User: My target is a GST C-terminal domain-containing protein from Cyanobacteriota, possibly just one domain of it.

Target sequence: MEVKGGLFEILSKIKARPGLYIGRPSLSDLFIFLAGYKTARRELGIEPTVEEMRFYQEFHQFVEKKYNLHTSNAWAKIILLYCPDEKQGFERFFQLLEEFQQLGSQEIPADGIEDKEVIMSCVS

Starting nanobody: EVQLVESGGGLVQPGRSLTLSCAASGFSVSTALMGWYRQAPGKQRELVAAIEGTTIYYADSVKGRFTISRDNAKNSIYLQMNSLRPEDTALYYCAALPEDDPGRYWGQGTQVTVSS

Backbone model:
Amino acid sequence: MEVKGGLFEILSKIKARPGLYIGRPSLSDLFIFLAGYKTARRELGIEPTVEEMRFYQEFHQFVEKKYNLHTSNAWAKIILLYCPDEKQGFERFFQLLEEFQQLGSQEIPADGIEDKEVIMSCVS
Amino acid sequence: EVQLVESGGGLVQPGRSLTLSCAASGFSVSTALMGWYRQAPGKQRELVAAIEGTTIYYADSVKGRFTISRDNAKNSIYLQMNSLRPEDTALYYCAALPEDDPGRYWGQGTQVTVSS
């Protein structure tokens, strides 16, 4: 059961109108916004949904495997590393989020096959 | 304040070698995700190599020719560029993504020109 106004709804709104919510289409600004969003909901006692918890627990490993890079840095820095600027990083995040959501489960390959087409389109 | 200072660029003939250096201040390279990028005229900046801890990445176009390294004592990273080709001609940038900072920082860039 999803609650209206949850993580994925606000992400959809930010994708459509980044200027309204975070000032510009910027991956680093989005990451900070999401950290604040998570903190605010925790302080208000709002429990994450199953899908939200999956994102918080698994998205970092998904990004690490997608880029074949093992790091203590946040997924935002991994994505930004392969993009020429913050705007392309912002767009790349939503592409990766869609791929992550299509997987549906926590079965992420231990040695993920790099998706060279996705990486090259962000870099190019 | 985060600062990155590249050096070592220049004009070289094809087949020769160059070493780029990037001296960092305001953070430790030992815990940061560090990268070398390049931008040729009319093109977007592209990742060439990256290092964090023992993990290293190279773009396919430079694998086997370029080597990234880190010297924690000098708080610096390097790019050894061997077998240089005219298509390696670009402005080369050092970049840092420090562990405790949300963004990416850039140096001023150093020009590498490979020409006969």

With each chain numbered sequentially, where is the site?

Expert: It centers on the target helix carrying Lys77, Leu80, Leu81 and Tyr82, plus the flanking loops. The nanobody meets it with its CDR loops and framework. All structures and binding effects here come from computer modelling, not measurement.

User: Binder Asp101 in CDR3 hydrogen-bonds through its backbone to target Lys77, and binder Arg104 bonds to the target backbone at Leu80, Cys83 and Pro84. Tell me what D101S+R104V does to affinity.

Expert: It lowers predicted affinity sharply, leaving no reliable pose. Valine cannot make arginine's side-chain bonds, though this pair alone cannot assign blame.

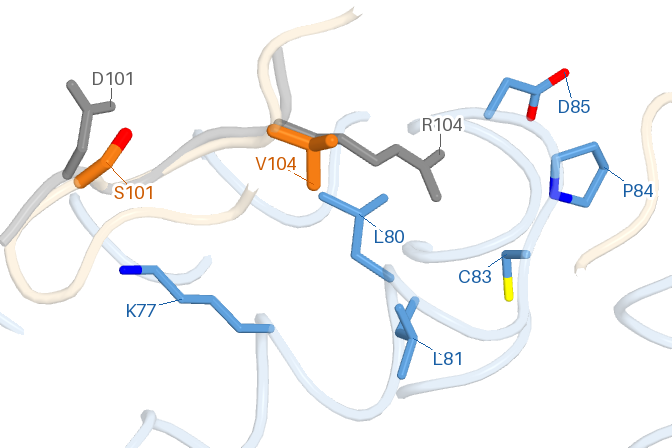
D101S+R104V is overlaid on the earlier pose near target Lys77, Leu80 and Pro84, with old side chains gray, new ones orange and target residues blue. These views use one predicted model apiece and draw its polar contacts as dashes; the text counts only contacts that most of the models share.

User: Binder Arg104 also rests against target Leu80. Where does R104I alone stand relative to the template, our best design so far?

Expert: Far behind in predicted binding, with no convincing placement. A hydrophobic side chain apparently cannot replace arginine's bonds to the backbone carbonyls at the helix end.

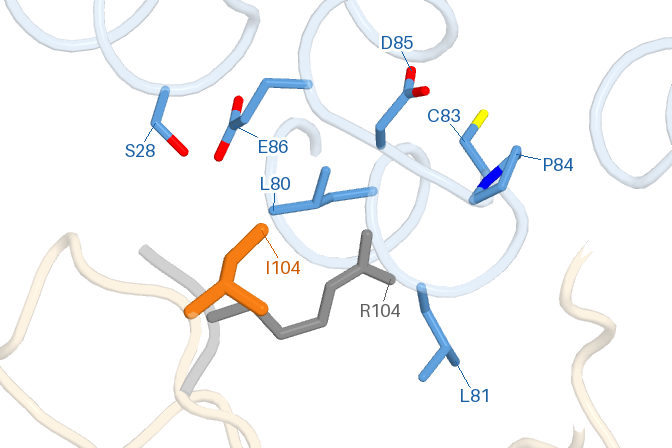
R104I is overlaid on the earlier pose beside target Leu80, Cys83 and Pro84.

User: Binder Tyr57 in CDR2 lies against target Tyr82. Is the binder improved by Y57K?

Expert: It appears so, by a large predicted margin, and this becomes the template. Lys57 bonds to the backbone of target Asn68 and forms a salt bridge with target Asp115, while binder Asp60 pairs with target Lys116. The flexible, charged side chain probably reaches polar partners that the ring misses.

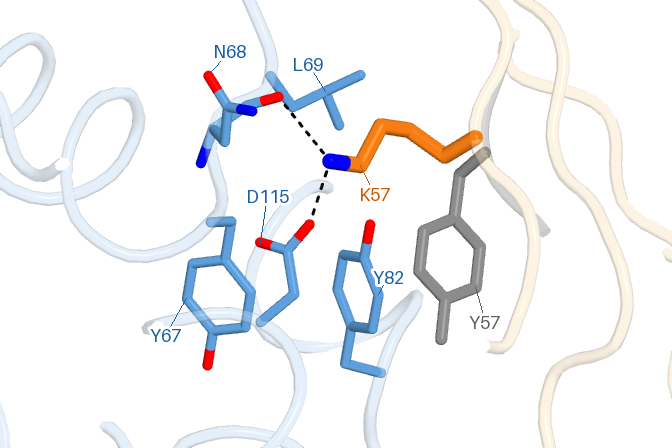
Y57K is shown with target Asn68, Tyr82 and Asp115.

User: Binder Lys57 has those polar contacts, and Leu97 in CDR3 touches target Lys77 and Leu80. Is K57A+L97Y something I'd regret ordering?

Expert: Probably; predicted binding gets much worse. Tyr97 adds target Leu81, but Ala57 only grazes the target. Binder Thr55 also loses target Leu69, and binder Glu99 loses target Lys77. Removing lysine plausibly hurts, though tyrosine's bulk may too.

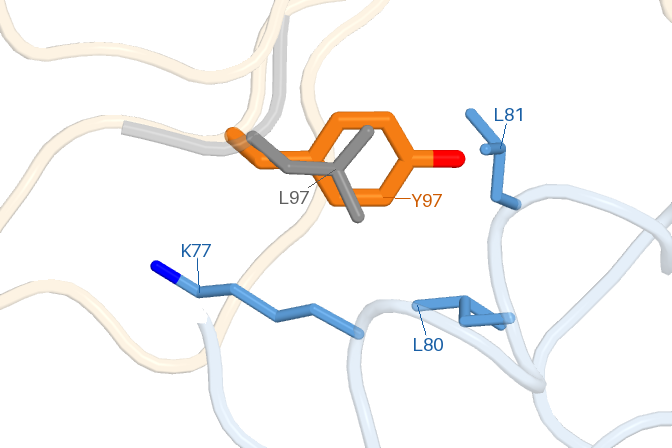
L97Y is shown with target Lys77, Leu80 and Leu81.

User: Binder Leu33 in CDR1 contacts target Lys77 and Leu81, while Glu52 in CDR2 bonds to target Thr71 and Asn73. True or false: L33F+E52S binds less tightly than the template.

Expert: True, as modelled. Phe33 spreads onto target Thr71, Asn73 and Ile78, but Ser52 hardly reaches Thr71, and binder framework Tyr37 stops packing against target Leu81. The extra contact seemingly fails to repay those losses.

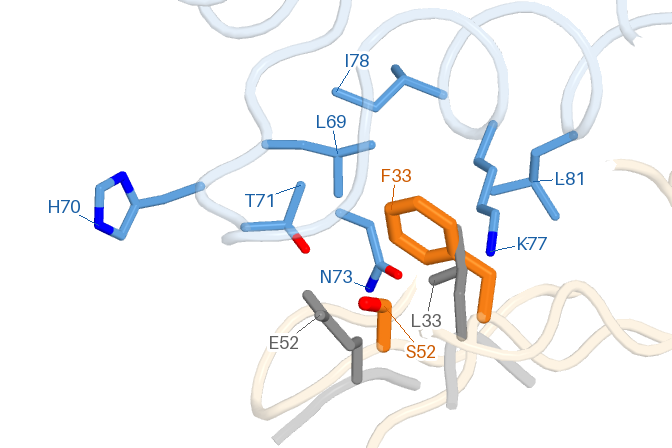
L33F+E52S is shown with target Thr71, Asn73, Ile78 and Leu81.

User: Tell me what L33E, replacing that same leucine against target Lys77 and Leu81, does to affinity.

Expert: Predicted affinity falls steeply, and no dependable pose emerges. Burying a charge beside target Leu81 is likely costly, even with a lysine nearby.

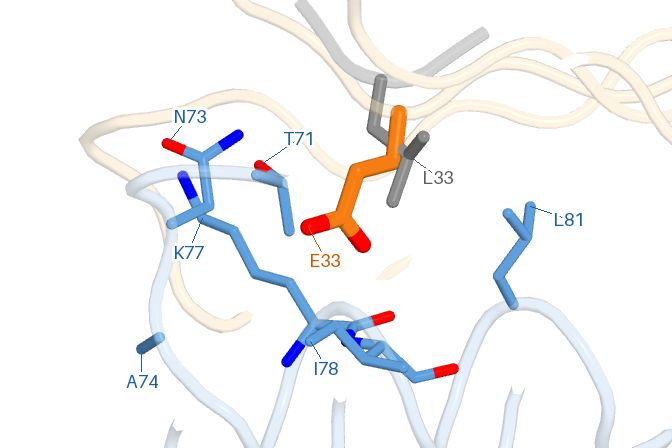
L33E is shown with target Lys77, Ile78 and Leu81.

User: Binder Gly103 in CDR3 only brushes target Ser28 and Glu86. Where does G103A stand?

Expert: About level in predicted binding, so the template stays. Ala103 still skims target Ser28, suggesting that a methyl group fits but adds little.

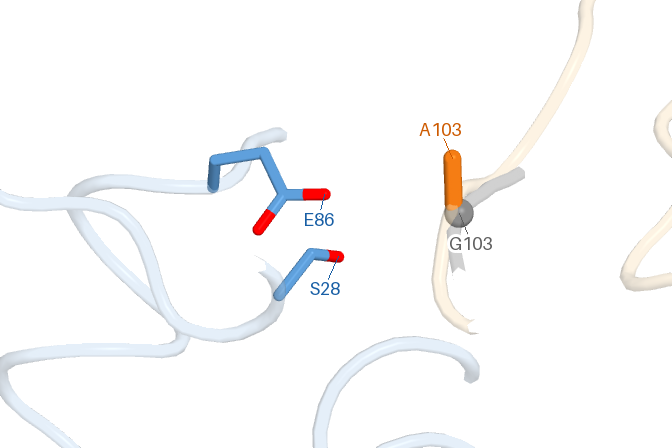
G103A is shown with target Ser28 and Glu86.

User: Binder Lys57 engages target Asn68 and Asp115, and binder Arg104 holds the end of the target helix. Does K57M+R104K improve things?

Expert: It appears not; predicted binding worsens greatly, and the placement becomes uncertain. Methionine lacks the charge at 57, and lysine cannot reproduce arginine's flat fan of hydrogen-bond donors. Either loss could be responsible.

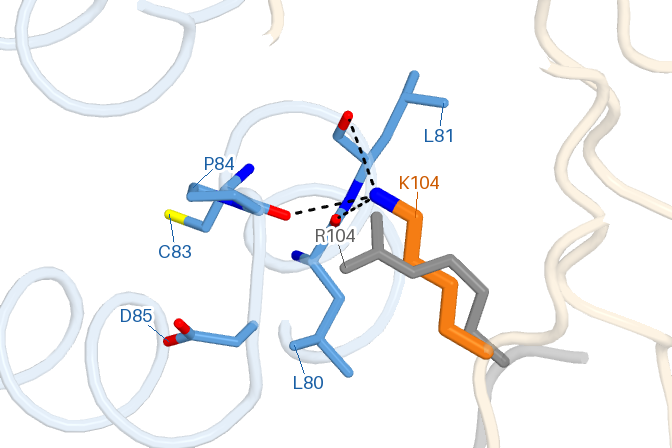
R104K is shown with target Leu80, Cys83 and Pro84.

User: Binder Asp101 meets target Lys77 through its backbone. Would I regret ordering D101S alone?

Expert: No, it improves predicted binding and joins Y57K in the template. Ser101 keeps the backbone bond, while binder Tyr37 loses its packing against target Leu81 and binder Asp60 loses its salt bridge. These contacts don't explain the gain, but the result points to R104V as the problem in the earlier pair.

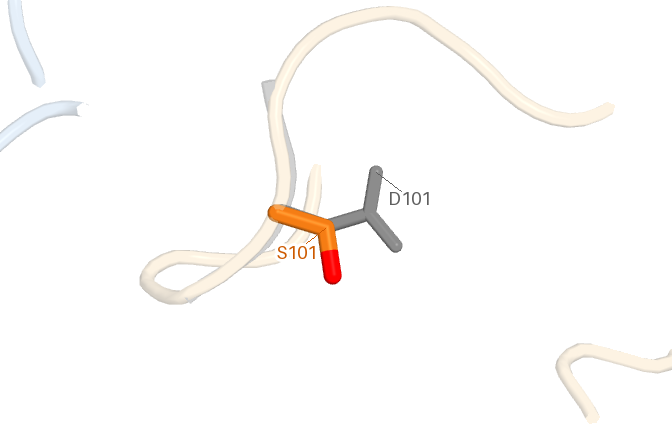
D101S is shown with no target residue close enough to draw.

User: Binder Pro98 in CDR3 also makes a backbone bond to target Lys77. True or false: P98E binds less tightly than the template.

Expert: True, it is predicted to be weaker. Glu98 keeps that bond, but binder Glu99 loses its own to Lys77. Binder Gln44 gains a bond to target Gln88, and binder Leu97 reaches target Leu81. The cause is unclear, though another acid may unsettle this already acidic loop.

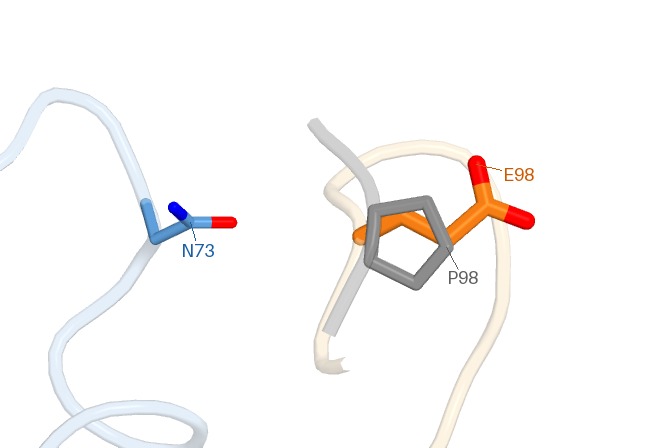
P98E is shown near target Asn73, with the old binder overlaid on the new pose.

User: Binder Asp100 in CDR3 scarcely contacts target Lys77. Tell me what D100N does to affinity.

Expert: It leaves computed affinity about unchanged and is not kept. Asn100 is just as peripheral, so this charge probably matters little.

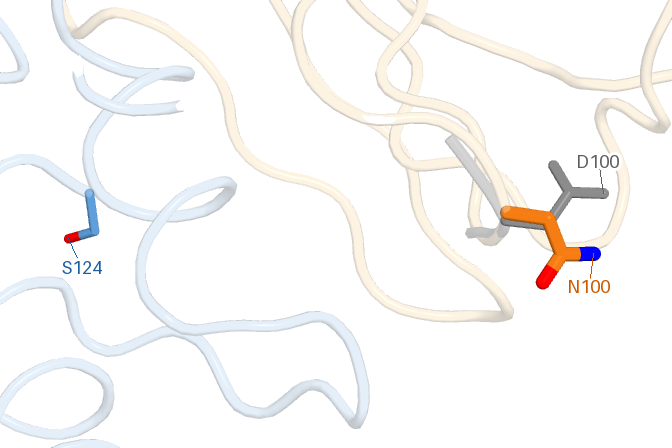
D100N is shown with target Ser124.

User: Binder Leu33 and Leu97 together cover target Lys77, Leu80 and Leu81. Where does L33D+L97F stand?

Expert: Far behind the template in the predictions. Phe97 touches all of those residues, and some contacts appear elsewhere, but Asp33 takes over the bonds to target Thr71 and Asn73 from binder Glu52. As with L33E, an acid seems a poor substitute for hydrophobic cover, although the larger ring at 97 may share the blame.

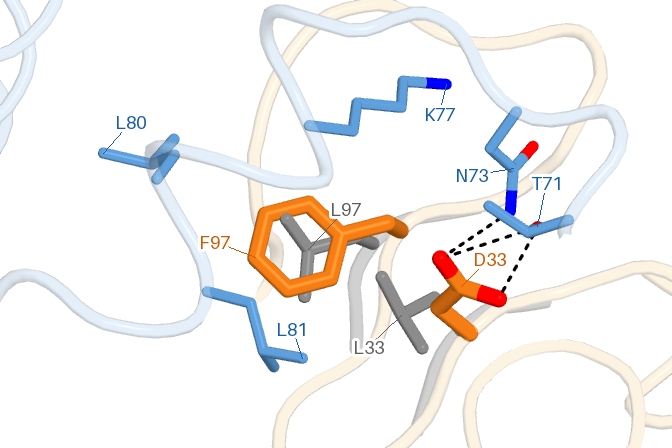
L33D+L97F is shown with target Thr71, Asn73, Lys77, Leu80 and Leu81.

User: Binder Lys57 now bonds to the backbone of target Asn68 and leans on target Leu69. Is the binder improved by reverting it with K57Y?

Expert: It appears not; modelled binding worsens. Tyr57 returns to target Tyr82 and gives up both loop contacts. Lysine's advantage therefore seems to extend beyond the salt bridge, which this template lacks.

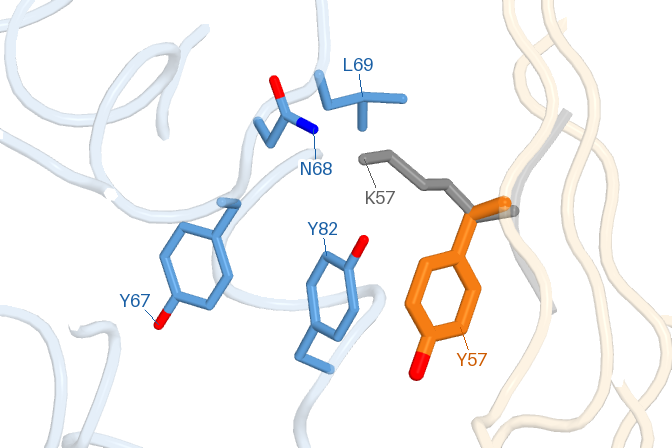
K57Y is shown with target Asn68, Leu69 and Tyr82.

User: Binder Thr55 in CDR2 touches target Leu69, and binder Ser101 bonds to target Lys77. Would I regret T55V+S101D?

Expert: Probably; expected binding gets worse. Val55 only grazes target Leu69 and His70. Asp101 keeps its backbone bond, while the bond to target Ser28 shifts from binder Gly103 to Pro102. Undoing a favorable mutation may be enough to explain this, so valine's own effect is unresolved.

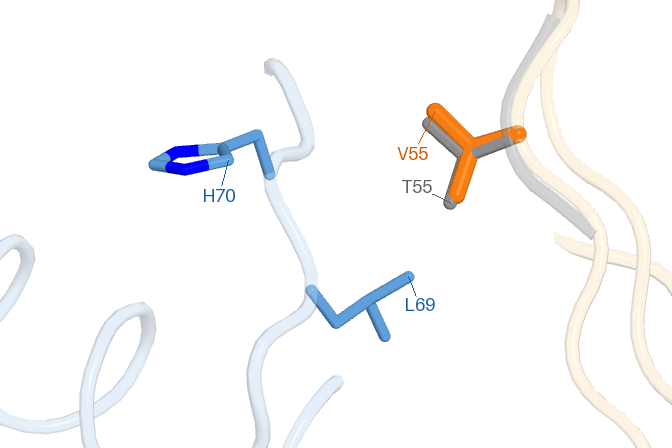
T55V is shown with target Leu69 and His70.

User: Binder Gly53 in CDR2 has no lasting target contact, and Glu99 in CDR3 makes a backbone bond to target Lys77. True or false: G53D+E99R binds less tightly.

Expert: False; predicted binding is roughly equal, and the template stays. Asp53 finds no steady partner, and Arg99 retains the bond. A contact made through the backbone plausibly tolerates even a charge reversal.

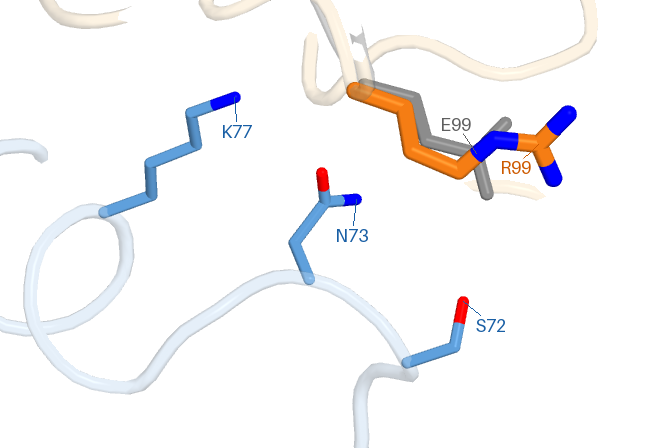
E99R is shown with target Ser72, Asn73 and Lys77.

User: Binder Pro102 in CDR3 sits against target Ile32. Tell me what P102M does to affinity.

Expert: It lowers predicted affinity. Met102 keeps Ile32 and adds target Phe31 and Lys77, and binder Tyr37 again packs against target Leu81, so the contacts don't account for the drop. Proline's rigidity may help shape the loop.

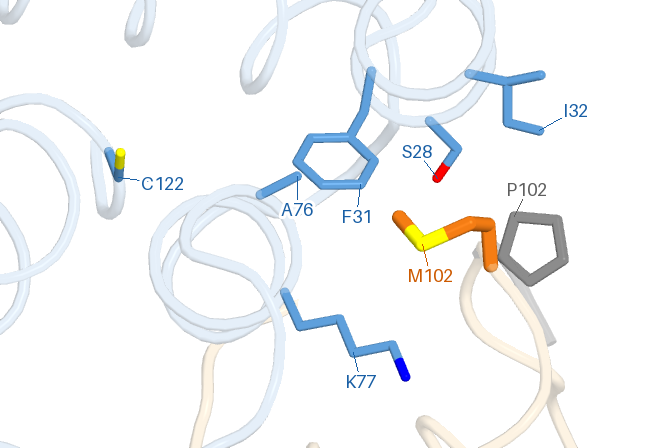
P102M is shown with target Phe31, Ile32 and Lys77.

User: Binder Arg104 still bonds to the target backbone at Leu80, Cys83 and Pro84. Where does R104F stand?

Expert: Far behind in computed binding, without a trustworthy pose. Phenylalanine is large and flat but its ring has no hydrogen-bond donor, which again suggests that those bonds are what counts.

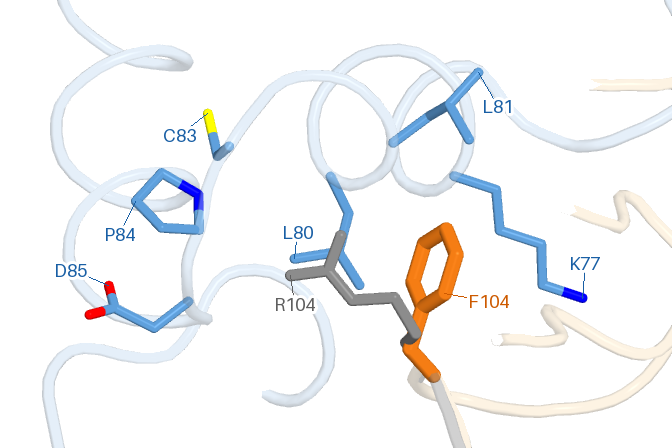
R104F is overlaid on the earlier pose beside target Leu80, Cys83 and Pro84.

User: Binder Glu52 bonds to target Thr71 and Asn73, and the backbone of binder Pro98 bonds to target Lys77. Is the binder improved by E52N+P98L?

Expert: It appears so; predicted binding improves, and both mutations enter the template. Asn52 keeps the Thr71 bond, and Leu98 keeps the Lys77 bond. Binder Tyr37 and Leu97 close onto target Leu81, while binder Glu99 trades target Lys77 for Ser72. Snugger packing around Leu81 may help, but neither mutation can be credited separately.

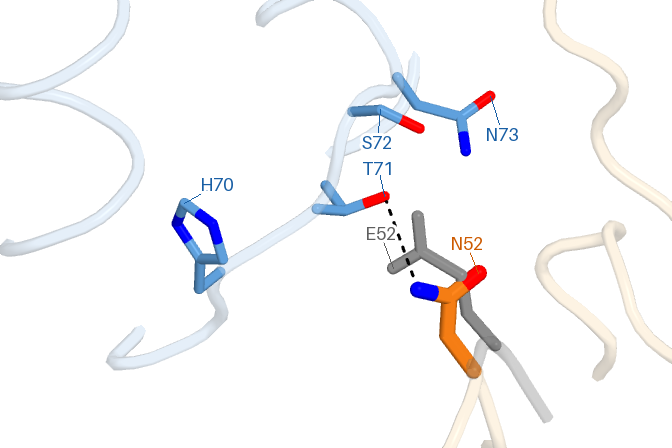
E52N is shown with target Thr71, Ser72 and Asn73.

User: Which variant is best overall?

Expert: E52N+Y57K+P98L+D101S ranks far above the start in predicted binding, with a confidently modelled interface.

Its sequence is: EVQLVESGGGLVQPGRSLTLSCAASGFSVSTALMGWYRQAPGKQRELVAAINGTTIKYADSVKGRFTISRDNAKNSIYLQMNSLRPEDTALYYCAALLEDSPGRYWGQGTQVTVSS

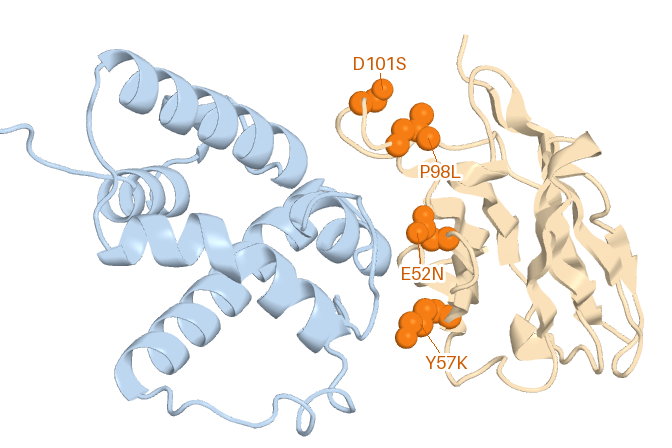
The whole final complex shows the target in pale blue and the binder in pale orange, with side chains that differ from the start as orange spheres.

User: What does this target want from a binder?

Expert: The predictions favor a hydrophobic center with polar anchors on either side. Binder Leu33, Tyr37, Leu47, Ala50 and Leu97 surround target Leu81. On one side, binder Arg104 donates hydrogen bonds to the backbone at the helix end. On the other, binder Lys57 reaches the backbone of target Asn68, and a polar side chain at binder position 52 bonds to target Thr71.

CDR3 holds target Lys77 and Ser28 largely through its backbone, so its shape probably matters. The predictions favor serine at 101 and proline at 102, with leucine at 98 supported only alongside Asn52. Binder positions 53, 99, 100 and 103 tolerate the changes tried.

They argue against replacing binder Arg104 or Lys57 and against acids at 33 or 98. Aromatic rings at 33 or 97 also fare poorly, though only in paired mutations. Touching more of the target does not by itself improve predicted binding.